Mutating an antibody Fv against the regulatory protein RecX

The target was RecX from an unclassified Chloroflexota bacterium, possibly a single domain of it: MQENSEGLLDNDETILVMVHKRIRKRAGYDLDSEDITRALGELGYPLTEDEVLEGLGHLKREGYIRAFEDTDETVRRNPRIVRYWGLEITPEGAMKAIDLMNQFRYGA

The starting binder was an antibody Fv, with a heavy chain (HC) and a light chain (LC): VH: EVKLVESEGGLVQPGSSMKFSCTASGFTFNNYLMAWVRQVPGKGLEWVANIWQDGSRIDYLDSLKSRFIISRDNAKNILYLQMSSLKSEDTATYYCARLSFLLDDFYWGQGTTLTVSS VL: DIVMTQSQKFMSTSVGDRVSVTCKASQNIEDYLAWYQQKPGQSPKALIYSADDRASGVPDRFTGSGSGTDFTLTINNVQSEDLAYFCQQISASGMTFGGGTKLEIK

Structure prediction before any mutation:
């Protein structure tokens, strides 16, 4: 597992690039964390749903994406996020994804 | 600079075995799916096999899976193709290929030529 | 298995022309398609990934388009070399190539 100098983990980097690729190609679609998990598995970078949720949380906190959250309604304090939906990428997130794709394609 | 360098090719007789290696440099080898692709002279490209980053999953062209074995050594940054029971139809240039992040395209090696002839 | 078809094997053209190379998939592959250029005696080089994204260093005279089953590589301002162009469907479960299209430049 590789951490980069900007605080992103390898999972966060992979997830951000996948969000960028899916949003860029899918006008009008509502993209969610389950879509990201499935697409990663189909493209050779499988992560668990929990790993995807954790990474999306990191990316949202860092300002790279926006998303709505579904929480576990059976937990009244500190409810756990069980799904992100309405995924959008910020300009900062899109720039980071492009930089990562170049790094991975040419030398990372 | 990304580099993929295949081992020297050769001329072998039908029924022989041969092993190609591909030495990778300029990138973090174990982050990438790797593949072998071949091209018969004057003809198109044919996928041979691919292997996941940790070697845990391997896929072959169905017609080759009984005779060809792909493997990787992540400590040495080397991709291998072991070929057995070679036939004249296996005559081709064999390319080591690195799949781009999330399988968008290949980065190709220089190629190495196998000739299977009596 | 997904079959990739490039129906034109050869195309005659002239330097400076605009040409379109087509590729058809036997089933929907969304945008998981790459285009390659191959010069005689050399390995393929990536031109386009994800159907319409140019690879780094590829001039903007190369444009990819299409999704689903029908894909096009458009080459503006054709240069003076004989070159072959291949499409490729890419997925972790299988990878297939079109038969290629060779440009013959006058």
């Amino acid at each position: 597992m590789q951490e980069n100098s900007e605080g992103l983990l390898d999972n966060d980097e992979t997830i951000l690039v996948m969000v960028h690729k899916r949003i860029r190609k899918r006008a009008g679609y509502d993209l969610d964390s389950e879509d990201i998990t499935r697409a990663l598995g189909e493209l050779g970078y499988p992560l668990t749903e929990d790993e995807v949720l954790e990474g999306l949380g990191h990316l949202k906190r860092e300002g790279y994406i926006r998303a709505f959250e579904d929480t576990d309604e059976t937990v009244r304090r500190n409810p756990r996020i069980v799904r992100y939906w309405g995924l959008e990428i910020t300009p900062e997130g899109a720039m980071k994804a492009i930089d990562l794709m170049n790094q991975f394609r040419y030398g990372a | 600079e990304v580099k993929l360098v295949e081992s020297e090719g050769g001329l072998v007789q039908p029924g022989s075995s041969m092993k190609f290696s591909c030495t990778a440099s300029g990138f973090t080898f174990n982050n990438y799916l790797m593949a072998w692709v071949r091209q018969v002279p004057g003809k198109g490209l044919e996928w041979v096999a691919n292997i996941w980053q940790d070697g845990s999953r391997i896929d072959y062209l169905d017609s080759l899976k009984s005779r060809f074995i792909i493997s990787r050594d992540n400590a040495k940054n080397i991709l291998y193709l072991q070929m057995s029971s070679l036939k004249s139809e296996d005559t081709a240039t064999y390319y080591c290929a690195r799949l781009s992040f999330l399988l968008d395209d290949f980065y190709w090696g220089q190629g190495t030529t196998l000739t299977v002839s009596s | 298995d997904i079959v990739m078809t490039q129906s034109q094997k050869f195309m005659s053209t002239s330097v400076g022309d605009r040409v379109s190379v087509t590729c058809k998939a036997s089933q929907n592959i969304e945008d998981y398609l790459a285009w390659y250029q191959q010069k005689p005696g050399q390995s393929p080089k990536a031109l386009i990934y994800s159907a319409d994204d140019r690879a780094s260093g590829v001039p903007d005279r190369f444009t990819g388009s299409g999704s689903g089953t029908d894909f096009t590589l458009t080459i503006n301002n054709v240069q003076s070399e004989d070159l072959a162009y291949f499409c490729q469907q890419i997925s972790a479960s299988g990878m297939t190539f079109g038969g290629g299209t060779k440009l013959e430049i006058k």

Nothing was measured at the bench; all structures and binding outcomes were computed. Numbering runs sequentially along each chain and follows no antibody scheme. Binder residues carry HC or LC, and unlabelled residues belong to RecX.

The site was largely helical, with both hydrophobic and basic parts. HC Phe101, HC Leu102 and HC Leu103, in the third heavy-chain binding loop (CDR-H3), covered Thr14, Val17, Met18, Leu43, Tyr45 and Phe104. Beside them, HC Asp104 formed salt bridges with Lys21 and Arg105, and HC Asp105 with Arg105. Light-chain aspartates paired with Arg24 and Lys25. Each candidate was made from, and compared with, the best design so far, called the current lead.

With HC Leu102Ile and LC Tyr49Ser, the first candidate was predicted to bind about as tightly as the starting design. HC Ile102 kept the leucine's contacts with Val17, Met18 and Tyr45 and traded Lys21 for Thr14, suggesting that this patch accepted a similarly sized hydrophobe. Framework position LC 49 had no stable contact either way. Elsewhere, hydrogen bonding to the target backbone was gained at Gly44 and lost at Phe104 and Arg105. Neither mutation was kept.

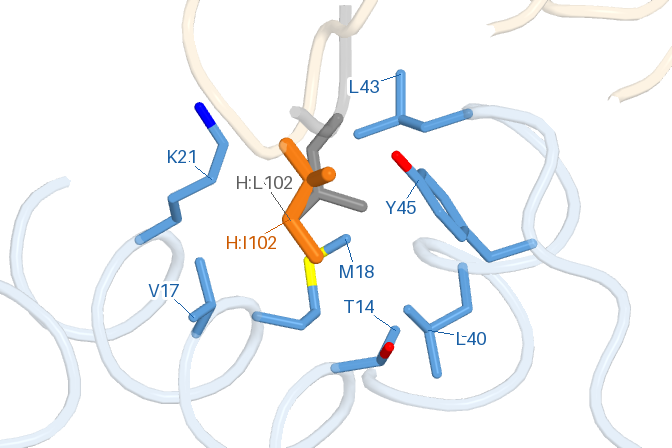
HC Leu102Ile is shown with the old side chain gray, the new one orange and target residues blue, including Val17, Met18 and Tyr45. These views use one predicted model apiece and draw its polar contacts as dashes; only those that persist from model to model count as bonds in the text.

LC Tyr32Arg and LC Asp52Thr were evaluated next, and the result was a tighter predicted binder than the current lead. In CDR-L1, LC Arg32 gave up the tyrosine's packing against Leu43 and sat near the like-charged Arg38. In CDR-L2, LC Thr52 replaced a salt bridge to Lys25 with a hydrogen bond. These contacts did not explain the gain. Both mutations were carried forward.

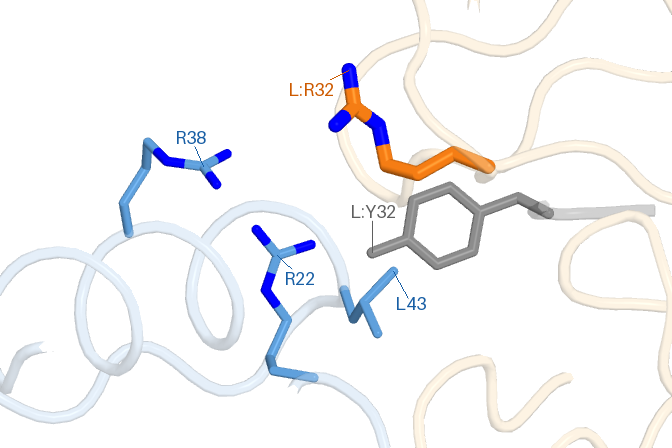
LC Tyr32Arg is shown with target Arg22, Arg38 and Leu43.

For LC Asp31Gly with LC Ser56Thr, predicted binding was down. LC Asp31 had grazed Lys25, and LC Ser56 had hydrogen-bonded to Tyr106. The candidate could not be placed reliably on RecX, so its contacts were unknown. Glycine may have loosened CDR-L1 while removing a charge suited to this basic surface. The current lead stood.

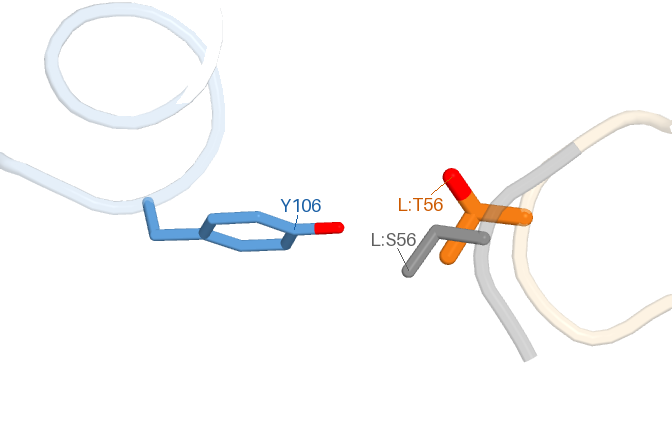
LC Ser56Thr is shown with target Tyr106.

Carrying LC Tyr49Trp and LC Ser91Lys, the Fv was expected to bind more loosely, and the pair was dropped. LC Tyr49 had made no lasting contact, while LC Ser91, in CDR-L3, had only brushed Glu42. A lysine might seem a natural partner for that glutamate, but no trustworthy complex emerged to support the idea. Either larger side chain could have caused crowding.

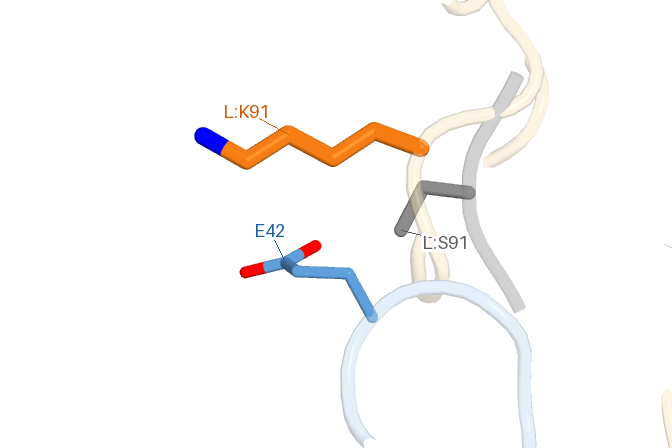
LC Ser91Lys is shown with target Glu42, with the candidate overlaid on the earlier design's pose.

The candidate with HC Phe27Val and LC Met95Gln was computed to be a tighter binder than the current lead, and replaced it. In CDR-H1, HC Phe27 had lacked a steady contact, and the valine just reached Gly107. LC 95 had no stable hold on RecX before or after. So light a touch hardly explained the improvement, which could have come from either mutation.

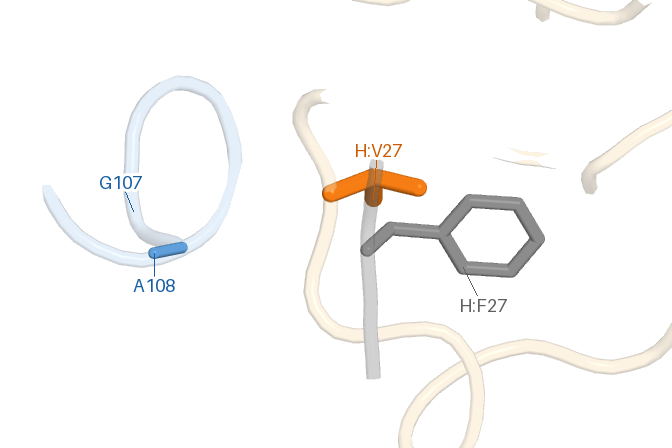
HC Phe27Val is shown with target Gly107 and Ala108.

The prediction for LC Arg32Tyr with LC Asp53Glu was that binding went down. By now LC Arg32 lay against Glu42 in a salt bridge; the restored tyrosine offered a hydrogen bond there and packed against Leu43. LC Glu53 preserved the bridges to Arg24 and Lys25 and added packing against Lys25. Losing the charge pair with Glu42 was a plausible cost, though it was not tested alone. Neither change was retained.

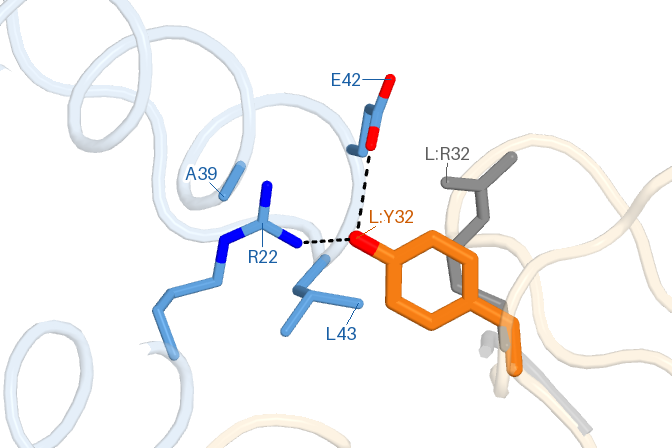
LC Arg32Tyr is shown with target Arg22, Ala39, Glu42 and Leu43.

With HC Leu33Trp and LC Asp53Glu, the Fv was predicted to bind far more loosely and was set aside. No dependable structure showed what became of the LC Asp53 bridges to Arg24 and Lys25. HC Leu33 had made no steady target contact, so a bulky tryptophan there may have disturbed the packing of the binder's own loops.

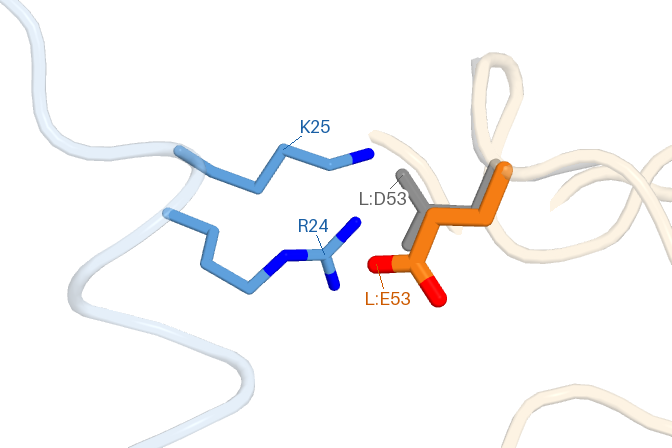
LC Asp53Glu is shown with target Arg24 and Lys25, with the candidate overlaid on the earlier design's pose.

Pairing HC Arg98Gln with LC Asp53Glu gave a tighter modelled binder, which became the current lead. HC 98 had no stable target contact in either form, and LC Glu53 rested against Lys25 without the aspartate's salt bridges. HC Val27 now packed against Arg105 and Tyr106, and HC Thr28 gained a backbone hydrogen bond to Arg105 as HC Leu103 lost one. Removing a positive charge may have helped CDR-H1 approach Arg105. Since LC Asp53Glu had also appeared in losing candidates, its partners probably decided these outcomes.

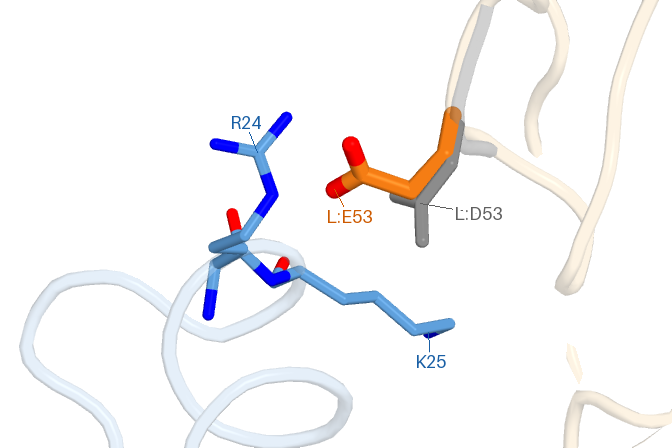
LC Asp53Glu is shown with target Arg24 and Lys25, with the old binder overlaid on the new pose.

For HC Asn31Gln with HC Leu102Val, computed binding was sharply down, and both were discarded. HC Asn31 had lain against Phe104 and hydrogen-bonded to its backbone, while HC Leu102 had covered Val17, Met18 and Tyr45. The new arrangement was uncertain. Valine may have been too short for a patch that leucine and isoleucine both reached, or glutamine too long for the hydrogen bond.

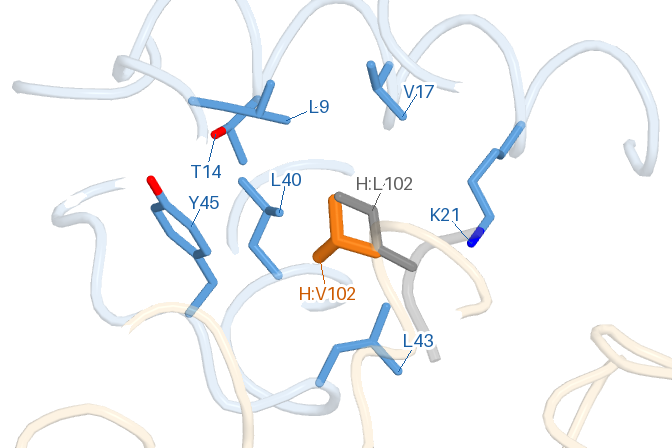
HC Leu102Val is shown with target residues including Val17, Lys21 and Tyr45.

Given HC Leu102Ala and HC Leu103Ile, the binder was expected to hold RecX far more loosely. In the current lead, which stayed, HC Leu103 nestled against Met101, Phe104 and Arg105. The candidate had no credible placement. Alanine would remove most of the hydrophobic surface facing Val17, Met18 and Tyr45, and isoleucine, branching nearer the backbone than leucine, may have fitted HC 103 poorly.

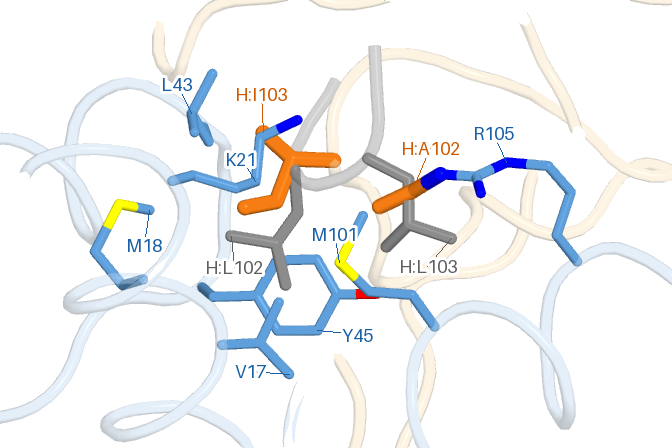
HC Leu102Ala and HC Leu103Ile are shown with target residues including Val17, Met18, Tyr45, Met101 and Arg105.

HC Ser100Ala and HC Leu103Phe together produced a looser predicted binder than the current lead and were not adopted. HC Ala100 packed against Phe104, which the serine had only skimmed. HC Phe103 kept Met101 and Phe104, left Arg105, and reached Leu9, Val17 and Leu100. However, the binder shifted, pulling HC Val27 off Arg105 and Tyr106 and breaking the HC Phe101 backbone hydrogen bond to Lys21. Extra local packing apparently came at a price elsewhere.

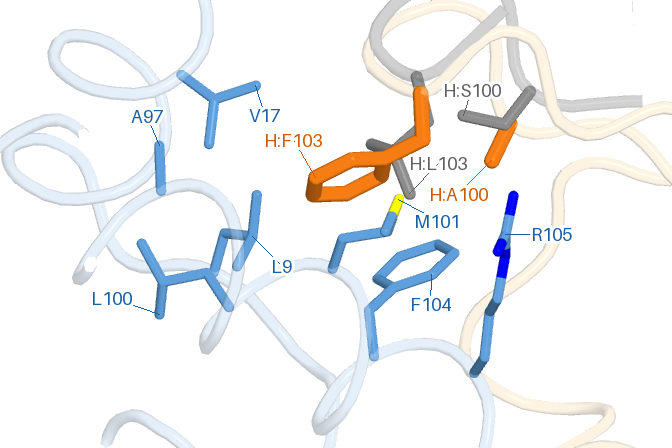
HC Leu103Phe and HC Ser100Ala are shown with target residues including Leu9, Val17, Leu100, Met101 and Phe104.

The call for HC Ser100Val with HC Leu103Val was a large fall in predicted binding, leaving the current lead in place. The original residues had faced Phe104 and its neighbours, but the valines could not be located with confidence. Their branching may have strained CDR-H3, and the shorter side chain at HC 103 may have fallen short of Met101.

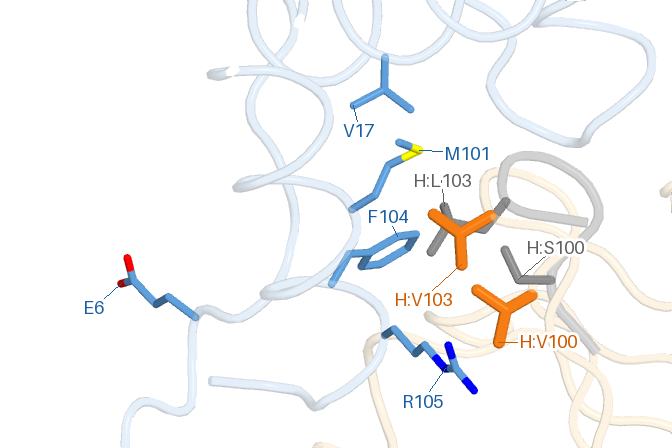
HC Leu103Val and HC Ser100Val are shown with target residues including Met101, Phe104 and Arg105.

With HC Tyr32Pro and HC Asp105Arg, the Fv was modelled as binding more loosely and was not kept. The proline lost the tyrosine's packing against Phe104 and merely grazed Tyr45. The new arginine gave up the salt bridge to target Arg105 and only brushed Met101, Asn102 and Gln103. The binder moved, gaining an LC Glu53 bridge to Lys25 but losing hydrogen bonds from HC Thr28 and HC Asn31 to the target backbone. Charge repulsion and an altered CDR-H1 were both plausible causes.

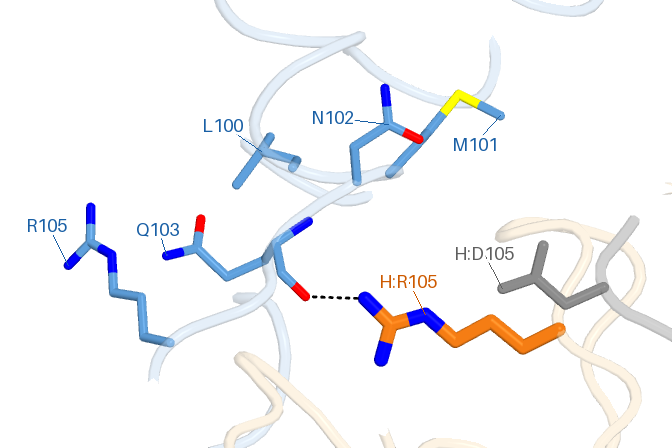
HC Asp105Arg is shown with target Leu100, Met101, Asn102, Gln103 and Arg105.

When HC Thr28Ile and HC Asn31Phe were evaluated, the result was a far looser predicted binder, so the current lead remained. The polar originals had hydrogen-bonded to the backbone of Phe104, Arg105 and Gly107. HC Ile28 instead lay against Gly7, Leu8 and Phe104, while HC Phe31 met Leu9, Tyr45 and Phe104 and made a backbone hydrogen bond to Tyr45. LC Ala92 also lost its backbone bond with Glu42. The added hydrophobic contact seemed a poor substitute for the lost hydrogen bonds.

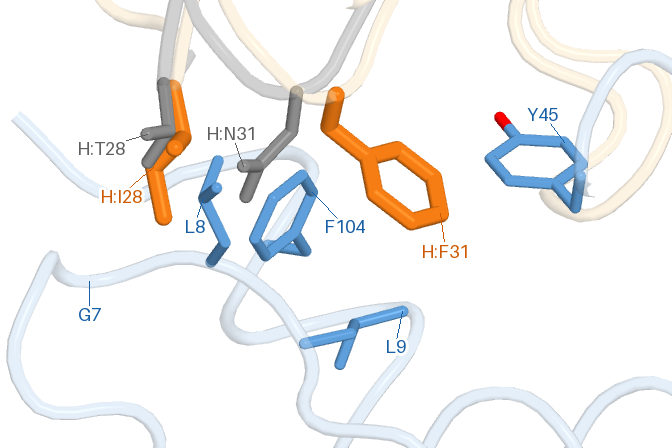
HC Asn31Phe and HC Thr28Ile are shown with target Gly7, Leu8, Leu9, Tyr45 and Phe104, with the old binder overlaid on the new pose.

For HC Asp104Arg with LC Glu30Gln, expected binding was steeply down, and the pair was rejected. HC Asp104 had formed a salt bridge with Lys21, and LC Glu30 with Arg38. Although the new contacts were unresolved, neither replacement could pair with a positive charge in that way, and the arginine may have repelled Lys21.

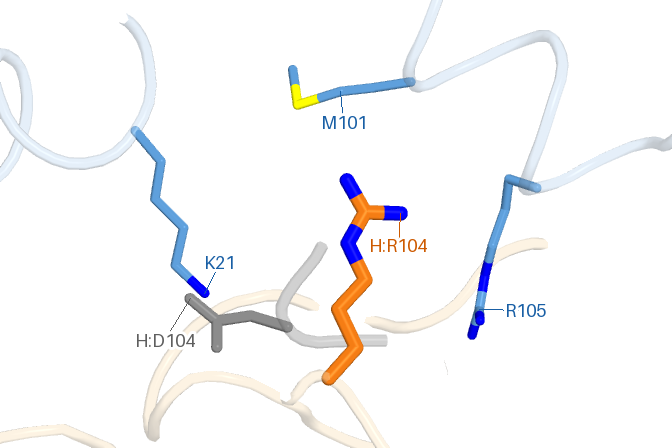
HC Asp104Arg is shown with target Lys21, Met101 and Arg105.

Bearing HC Phe101Val and HC Asp104His, the Fv was computed to bind far more loosely and was passed over. HC Phe101 had leaned on Leu43 and hydrogen-bonded through its backbone to Lys21, the partner of HC Asp104. No reliable complex was obtained, but a smaller hydrophobe and a mostly neutral histidine could each have weakened this region.

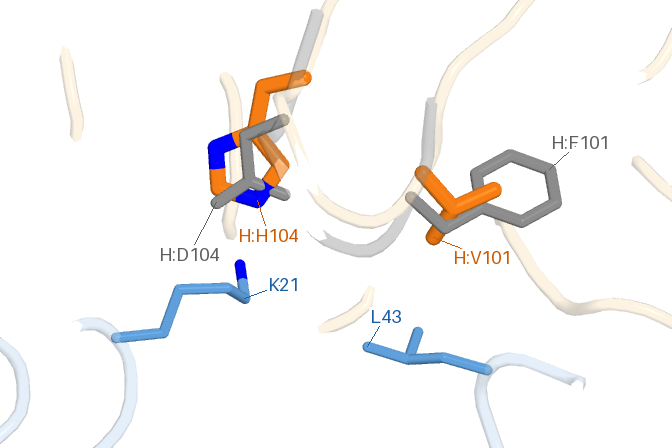
HC Phe101Val and HC Asp104His are shown with target Lys21 and Leu43.

The candidate combining HC Ser100Pro and LC Ser91Lys was predicted to be a far looser binder than the current lead, and neither mutation was kept. The serines had lightly touched Phe104 and Glu42, respectively, and the new binding geometry was unclear. Proline may have distorted CDR-H3, while LC Ser91Lys had already featured in a losing pair.

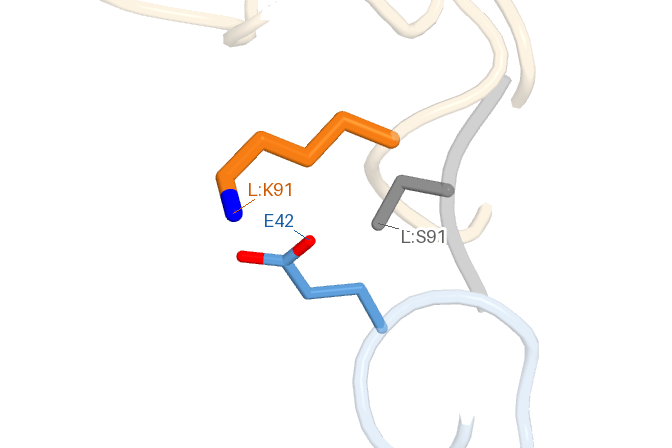
LC Ser91Lys is shown beside target Glu42, with the candidate superimposed on the earlier design's pose.

The best design overall carried HC Phe27Val, HC Arg98Gln, LC Tyr32Arg, LC Asp52Thr, LC Asp53Glu and LC Met95Gln. It was predicted to bind far better than the start, with moderate confidence in its modelled interface.

Its sequence was: VH: EVKLVESEGGLVQPGSSMKFSCTASGVTFNNYLMAWVRQVPGKGLEWVANIWQDGSRIDYLDSLKSRFIISRDNAKNILYLQMSSLKSEDTATYYCAQLSFLLDDFYWGQGTTLTVSS VL: DIVMTQSQKFMSTSVGDRVSVTCKASQNIEDRLAWYQQKPGQSPKALIYSATERASGVPDRFTGSGSGTDFTLTINNVQSEDLAYFCQQISASGQTFGGGTKLEIK

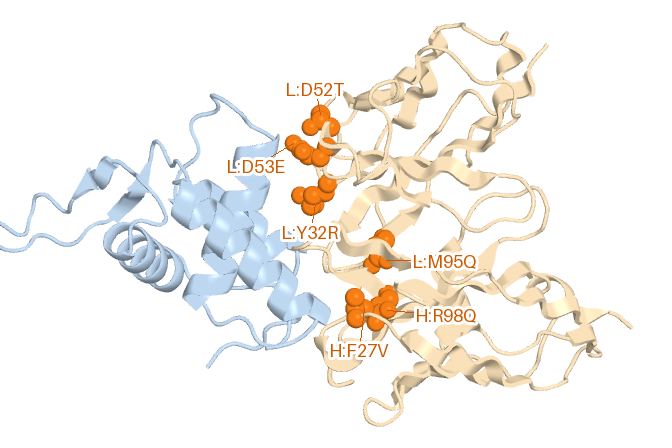
The whole final complex is shown with RecX pale blue, the binder pale orange and the side chains that differ from the start as orange spheres.

Because mutations came in pairs, preferences at single positions remained inferences. The predictions favored a hydrophobic CDR-H3 centre: phenylalanine at HC 101 against Leu43, leucine or isoleucine at HC 102 against Val17, Met18 and Tyr45, and leucine at HC 103 against Met101, Phe104 and Arg105. Along the target's C-terminal stretch, they favored HC Val27 and HC Tyr32 for packing, with the small polar HC Thr28 and HC Asn31 bonding to its backbone.

Around that centre they favored complementary charges: HC Asp104 for Lys21, HC Asp105 for Arg105, LC Glu30 for Arg38, LC Asp31 for Arg22 and Lys25, and LC Arg32 for Glu42. They weighed against shrinking the central hydrophobes, neutralizing or reversing those acids, replacing the serines at HC 100 and LC 91, and adding bulky hydrophobic groups at the expense of hydrogen bonds to the target backbone.